Substitutions in a minibinder against a VOC domain-containing protein

The target is a VOC domain-containing protein from Alphaproteobacteria.

Target sequence: MAQPTNRKAKVRHIAIKTPDPQRLADYYTKVYGLDVVLRRATGSVYLSDGDLCLALLPTRGECAPGIEHFGFHIQDPQEIADALEGMGMERPKGRPNDPPFAETRVCDPDGNMIDLSVHGFEMQEFQADRVRKAGVK

Starting binder: SVSLSDFSPDQQAAGKTLAKAFTEEEKEAIKNFNADELLALILKKGKEVAKVTPKPKQQKSFLNSLADKYDEYGPVGMLKALREIIELILAN

The predicted pose of the binder on its target:
Amino acid sequence: MAQPTNRKAKVRHIAIKTPDPQRLADYYTKVYGLDVVLRRATGSVYLSDGDLCLALLPTRGECAPGIEHFGFHIQDPQEIADALEGMGMERPKGRPNDPPFAETRVCDPDGNMIDLSVHGFEMQEFQADRVRKAGVK
Amino acid sequence: SVSLSDFSPDQQAAGKTLAKAFTEEEKEAIKNFNADELLALILKKGKEVAKVTPKPKQQKSFLNSLADKYDEYGPVGMLKALREIIELILAN
């Protein structure tokens, strides 16, 4: 019997490398009804279906298009770190102390990159991040 | 936070070359820029420098790494590196 708990990680983020983030964003908005929630100066476009953040990142001529990484909204990063260590894997390395999007990144046993976030890749966090950017000196 | 020391030596040298390309008007303007505005100007200037530098591949490599790290870590996680770039710009 599965417990109805918040311990289950949720897939909340996918990042796709594309030669043309705007063109690909138009496809996802037109065909699947996703919303654009952020455009970065880097050329990246972030979309949302209300739950999942789909990031469209430029290849910049350096890599093939395709899914680059995905992300879990997690409840307890210590519990995840302990589980990884118990499997003989490295504990997740921290990212800068105050990233609003993803706090750590790991690889699964086959090398797929995974972002981990206690904040869940939410649209409010994008809006709060932009307010903080306005005060950066 | 990501620091300029997290870039390769060739990328750091490209950043220094880029810093020398800023005009006095641009140096004054960046003092009031937020992280997005600063990154946009750095990418613009870097593309201009890449057209005239003897090392265009190093310039492009630096710009691509900067943009990738900005997407990965966000403006807050990039704050230290961006401030180090401002210091390089203002020192020239």
């Amino acid at each position: 019997m599965a417990q109805p708990t918040n311990r289950k990680a949720k897939v909340r983020h996918i990042a796709i490398k594309t030669p043309d983030p705007q063109r690909l964003a138009d496809y996802y908005t037109k065909v699947y009804g996703l919303d654009v929630v952020l455009r970065r100066a880097t050329g990246s476009v972030y979309l949302s279906d209300g739950d999942l953040c789909l990031a469209l990142l430029p290849t910049r001529g350096e890599c093939a298009p395709g899914i680059e990484h995905f992300g879990f909204h997690i409840q307890d990063p210590q519990e995840i770190a302990d589980a990884l260590e118990g499997m003989g894997m490295e504990r997740p390395k921290g990212r800068p102390n105050d990233p609003p999007f993803a706090e750590t990144r790991v690889c699964d046993p086959d090398g797929n990159m995974i972002d981990l976030s206690v904040h869940g890749f939410e649209m409010q966090e994008f809006q709060a991040d932009r307010v903080r950017k306005a005060g950066v000196k | 936070s990501v620091s300029l020391s997290d870039f390769s030596p060739d990328q750091q040298a490209a950043g220094k070359t880029l810093a020398k390309a800023f005009t006095e008007e641009e140096k004054e303007a960046i003092k009031n820029f937020n992280a997005d505005e600063l990154l946009a100007l750095i990418l613009k200037k870097g593309k201009e420098v890449a057209k005239v530098t003897p090392k265009p591949k190093q310039q492009k490599s630096f710009l691509n790494s900067l943009a990738d790290k900005y997407d990965e870590y966000g403006p807050v996680g990039m704050l230290k590196a961006l401030r180090e770039i401002i210091e390089l710009i203002l020192a020239n």

All structures and outcomes below come from computation, and none has been checked by experiment.

1. What does R83H do, given that binder Arg83, in helix 5, hydrogen-bonds to the backbone of target Lys137? The substitution is computed to be roughly neutral, and the starting design remains the parent. Histidine makes no lasting contact and the binder repositions, so the hydrogen bond seems dispensable.

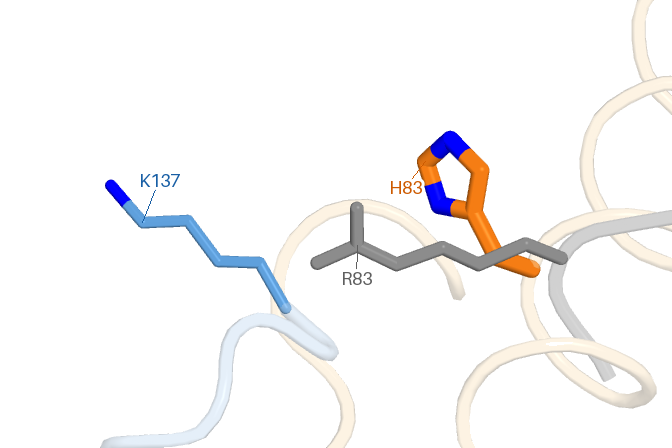
R83H beside target Lys137, with the old side chain gray, the new one orange and the target blue. The close-ups each come from a single predicted structure, whose polar contacts are dashed; the text counts only contacts that most of the models share.

2. How do D36E and N64D fare together? Binder Asp36, in helix 3, grazes target Arg40, Ala41 and Arg130, while Asn64, in helix 4, touches target Arg60 and hydrogen-bonds to Glu62. The pair is computed to be favorable and becomes the parent. Glu36 lies against target Arg40 and Ala41, hydrogen-bonding to the latter's backbone, and Asp64 keeps only Arg60. Longer reach at 36 may help, though neither substitution is isolated.

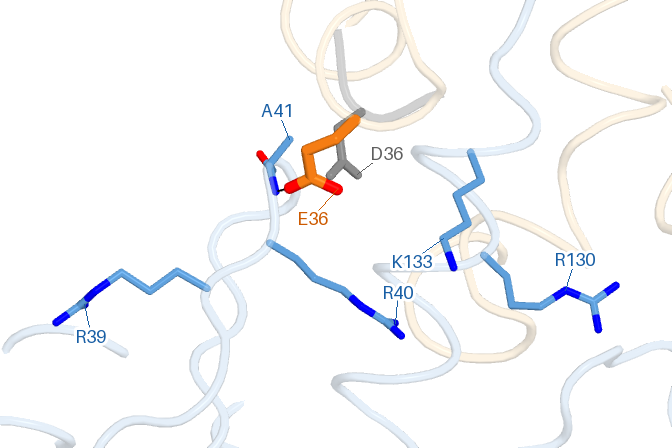
D36E with target Arg39, Arg40, Ala41, Arg130 and Lys133.

3. What follows from F33Y, L38I, D71S and Y73F? Binder Phe33 and Leu38 have no regular partners. In helix 4, Asp71 forms salt bridges with target Arg40 and Arg60 and hydrogen bonds with Thr42 and Ser44, and Tyr73 rests against target Pro96. The computed effect is strongly unfavorable, with no reliable placement of the binder. Losing the well-connected carboxylate at 71 is a plausible cause, but the other substitutions may contribute.

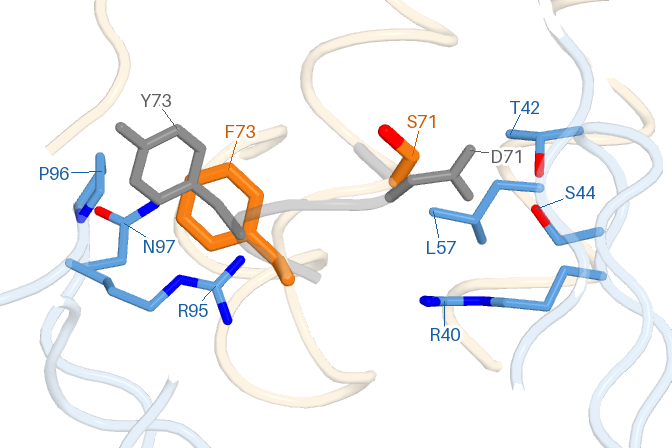
D71S and Y73F with target Arg40, Thr42, Ser44, Leu57, Arg95, Pro96 and Asn97.

4. What happens with N32R and L43Q, where binder Asn32 (helix 2) has no regular partner and Leu43 (helix 3) brushes target Ala41 and Thr42? This variant is computed to be unfavorable. The binder moves, Arg32 reaches target Lys137, and Gln43 loses contact. Either the meeting of positive charges or the loss of a nonpolar side chain could be responsible.

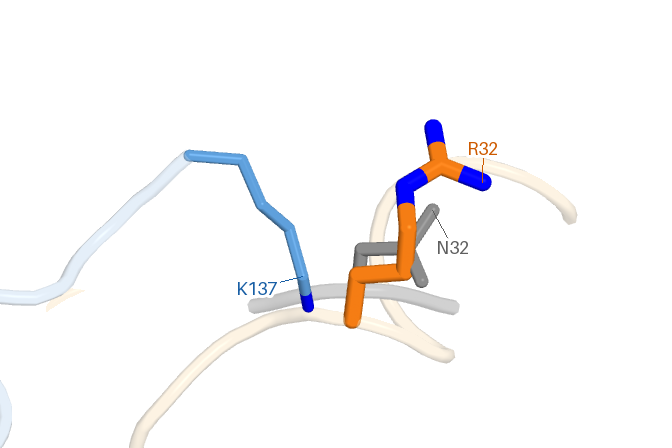
N32R beside target Lys137.

5. What is the effect of E36Y with A40L? Binder Glu36 touches target Arg40 and hydrogen-bonds to the Ala41 backbone, while binder Ala40 just reaches Ala41. The combination is computed to be highly unfavorable, and no dependable complex emerges. Two bulkier side chains may crowd this target loop, and tyrosine also removes a negative charge near Arg40.

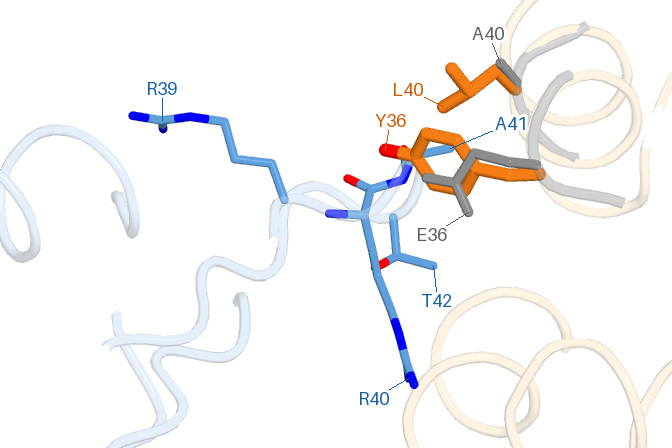
E36Y and A40L, overlaid on the parent's pose, with target Arg39, Arg40, Ala41 and Thr42.

6. How does a variant with S1G, P54K, D64N and R83Q compare? Binder Ser1 and Arg83 skim target Pro96 and Val136, respectively, Pro54 has no partner, and Asp64 meets target Arg60. Little change is computed, so the parent stays. Asn64 regains its hydrogen bond to target Glu62, Gly1 remains peripheral, and Lys54 and Gln83 make no stable contact. Tolerance of this reversal at 64 hints that D36E mattered more in variant 2.

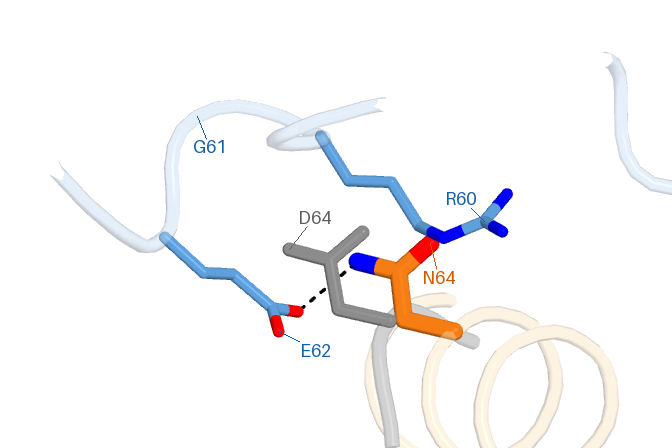
D64N with target Arg60, Gly61 and Glu62.

7. What do Q59M, Y70E, E72D and L79H do? Binder Gln59 and Leu79 lack steady contacts. In helix 4, Tyr70 lies against target Arg40 and Thr42, and Glu72 forms salt bridges with target Arg95 and Arg105. The set is computed to be favorable, and all four carry forward. In an adjusted pose, binder Glu70 and Glu36 each gain a salt bridge to target Arg40, Asp72 keeps both bridges, and Met59 and His79 stay uninvolved. Better charge pairing is a likely reason, though no substitution can be credited alone.

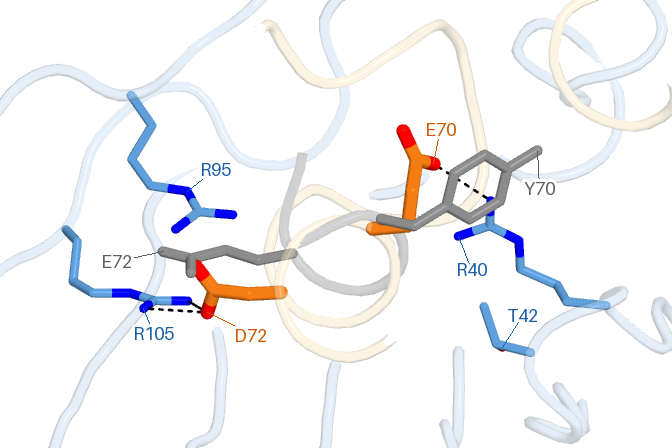
E72D and Y70E with target Arg40, Thr42, Arg95 and Arg105.

8. What comes of E36K, when binder Glu36 pairs with target Arg40 and hydrogen-bonds to the Ala41 backbone? The charge reversal is computed to be very unfavorable, leaving the binding mode uncertain. Lysine probably turns attraction to Arg40 into repulsion. Like tyrosine earlier, it lacks the carboxylate that appears to suit this site.

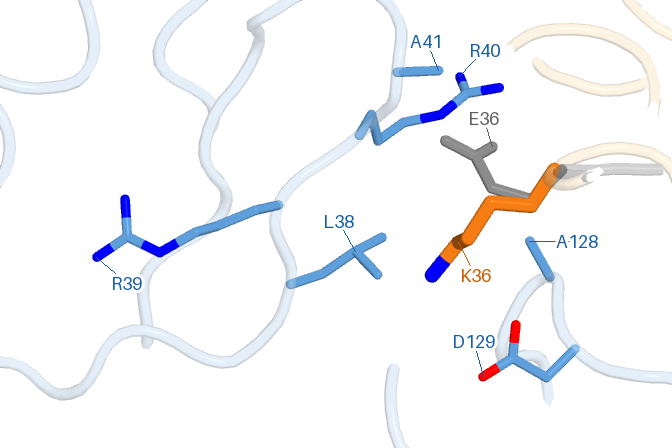
E36K, overlaid on the parent's pose, with target Leu38, Arg39, Arg40, Ala41, Ala128 and Asp129.

9. How do K31H and L43K perform, with binder Lys31 (helix 2) lacking a steady partner and Leu43 touching target Ala41? Together they are computed to be sharply unfavorable, and the binder finds no convincing position. As in variant 4, a polar residue replaces Leu43, which suggests a need for nonpolar contact there, but K31H could also be costly.

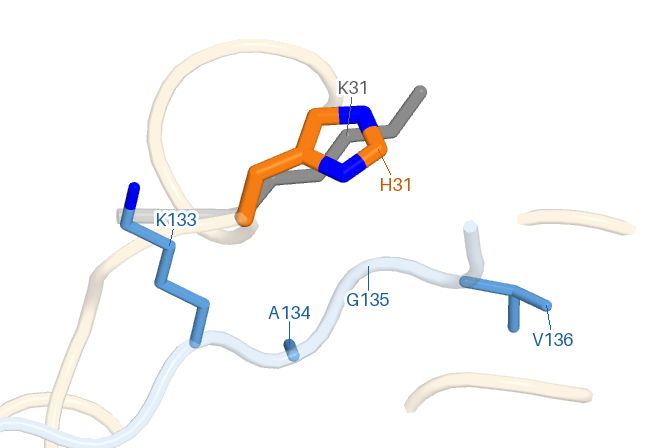
K31H, overlaid on the parent's pose, with target Lys133, Ala134, Gly135 and Val136.

10. What does G74S change in the loop after helix 4, where the backbone of binder Gly74 hydrogen-bonds to target Arg40? Its computed effect is heavily unfavorable. The binder settles differently, with Ser74 against target Met123. Binder Glu70 gains contacts, but Leu43, Asp64 and Ala67 lose theirs with target Ala41, Arg60 and Thr42, respectively. The turn may need glycine's small size or backbone freedom.

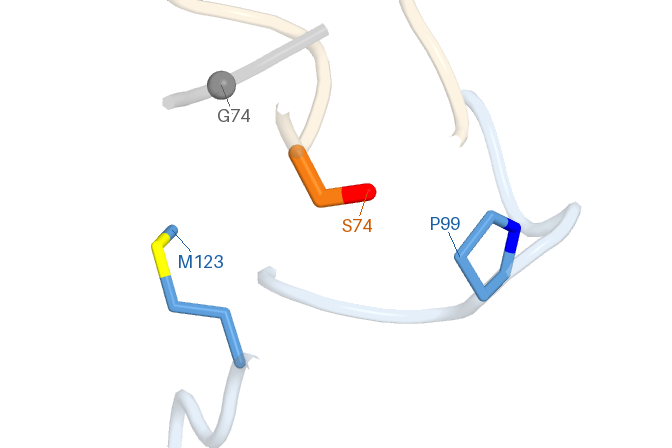
G74S with target Pro99 and Met123, the old binder overlaid on the new pose.

11. What about I30M, at a helix 2 position where the binder makes no steady target contact? It is computed to be favorable and joins the parent. Met30 only brushes target Val136, but binder Asn34 gains a hydrogen bond to the backbone of target Arg130, and the Gly77 backbone gains one to Asp129. The benefit is probably indirect, perhaps through repacking that seats these two binder loops.

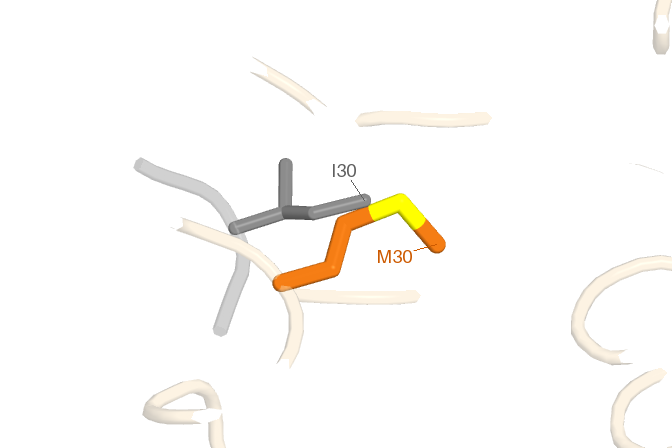
I30M, with no target residue near enough to be drawn.

12. What results from L39M, L43F, Y73L and H79L? Binder Leu39 and Leu43 both touch target Ala41, and Leu43 also meets Thr42. Binder Tyr73 covers target Pro96, Asn97 and Pro99, and His79 grazes the first two. The variant is computed to be strongly unfavorable, without a trustworthy pose. Aromatic rings stack well on proline, so losing Tyr73 may hurt, as may reshaping the leucine pair.

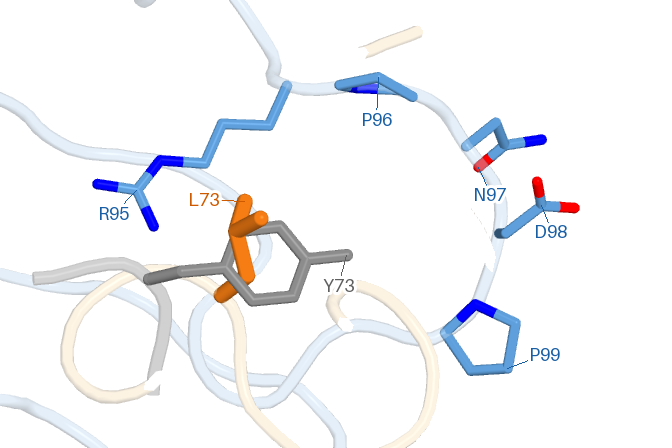
Y73L with target Arg95, Pro96, Asn97, Asp98 and Pro99.

13. How does the design respond to N34L, D72E, H79L and R83Q? Binder Asn34 hydrogen-bonds to the target Arg130 backbone, Asp72 pairs with Arg95 and Arg105, and His79 and Arg83 lightly touch target Asn97. The computed outcome is very unfavorable, and the docking becomes uncertain. Leucine cannot supply a side-chain hydrogen bond at 34, though this is only one possible cause.

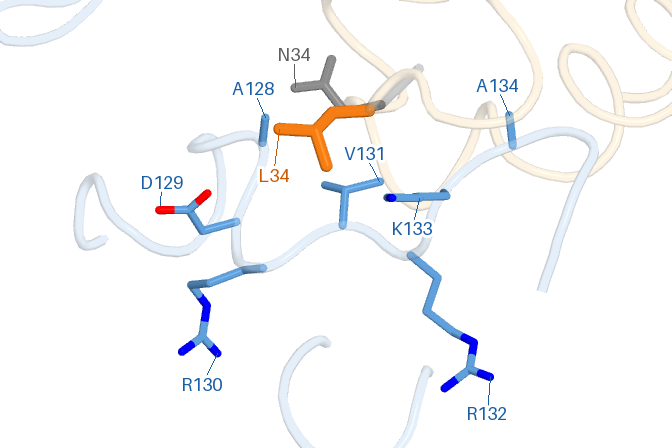
N34L with target Ala128, Asp129, Arg130, Val131, Arg132, Lys133 and Ala134.

14. What does K31D do, now that binder Lys31 lies alongside target Lys137? Although opposite charges might be expected to attract, it is computed to be highly unfavorable. Asp31 makes no lasting contact, the binder shifts, and its Asn34 and Leu43 lose target Arg130 and Ala41, respectively. Lysine's long chain may provide support that neither aspartate nor the earlier histidine can.

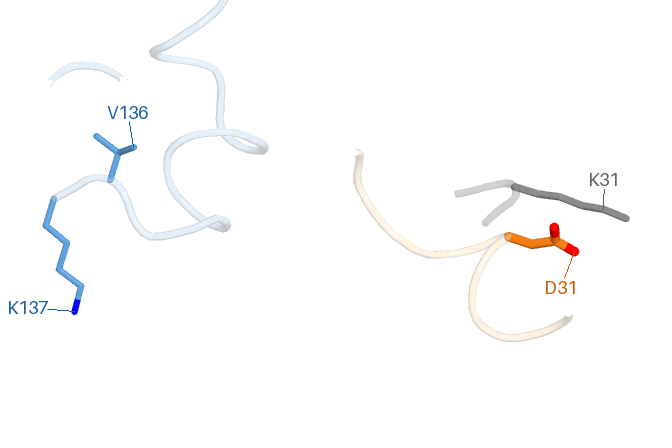
K31D with target Val136 and Lys137.

15. What is the effect of D72E alone, with binder Asp72 bridging target Arg95 and Arg105? One extra methylene is computed to be strongly unfavorable. Glu72 keeps the Arg105 salt bridge but loses the one to Arg95, and the hydrogen bonds from binder Asn34 and Gly77 disappear. Glutamate reached both arginines before variant 7, so the preference for aspartate probably depends on the present pose. This substitution could also account for variant 13.

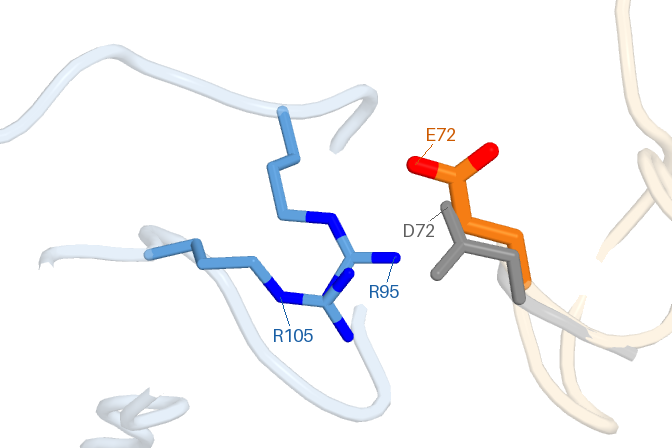
D72E with target Arg95 and Arg105.

16. How does L39K fare, where binder Leu39 in helix 3 rests against target Ala41? A large unfavorable effect is computed, with no well-defined complex. Lysine likely spoils a nonpolar contact while bringing positive charge near target Arg40.

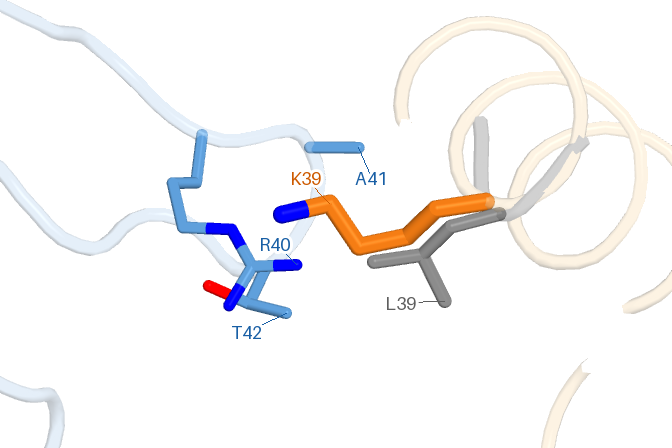
L39K, overlaid on the parent's pose, with target Arg40, Ala41 and Thr42.

The best design is variant 11, which carries I30M, D36E, Q59M, N64D, Y70E, E72D and L79H. It is computed to be far more favorable than the start, with a confidently predicted interface.

Final binder: SVSLSDFSPDQQAAGKTLAKAFTEEEKEAMKNFNAEELLALILKKGKEVAKVTPKPKQMKSFLDSLADKEDDYGPVGMHKALREIIELILAN

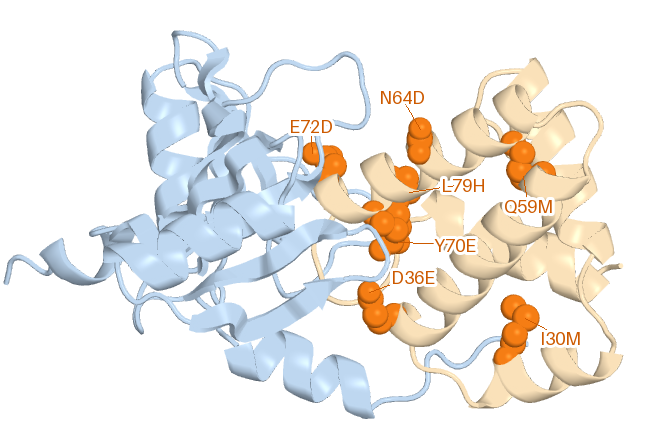
The final complex, with the target pale blue, the binder pale orange and side chains that differ from the start as orange spheres.

The predictions favor a binder that meets this target's arginines with carboxylates: Glu36 and Glu70 at target Arg40, Asp68 and Asp71 at Arg60, and the short Asp72 between Arg95 and Arg105. Binder Asp71 also hydrogen-bonds to target Thr42 and Ser44.

Around these charges, the models favor leucines at binder positions 39 and 43 against target Ala41, Tyr73 over the proline-rich loop, and glycine at 74. Binder Pro75 and Val76 cover target Phe101 and Phe126, although neither was varied. Toward the target's C-terminus, the favored arrangement has binder Met30, a long Lys31 and a hydrogen-bonding Asn34. Positions 64 and 83 appear more forgiving. The predictions argue against lysine at 36 or 39, polar residues at 43, aspartate at 31, and even small enlargements at 72 or 74 in the final pose.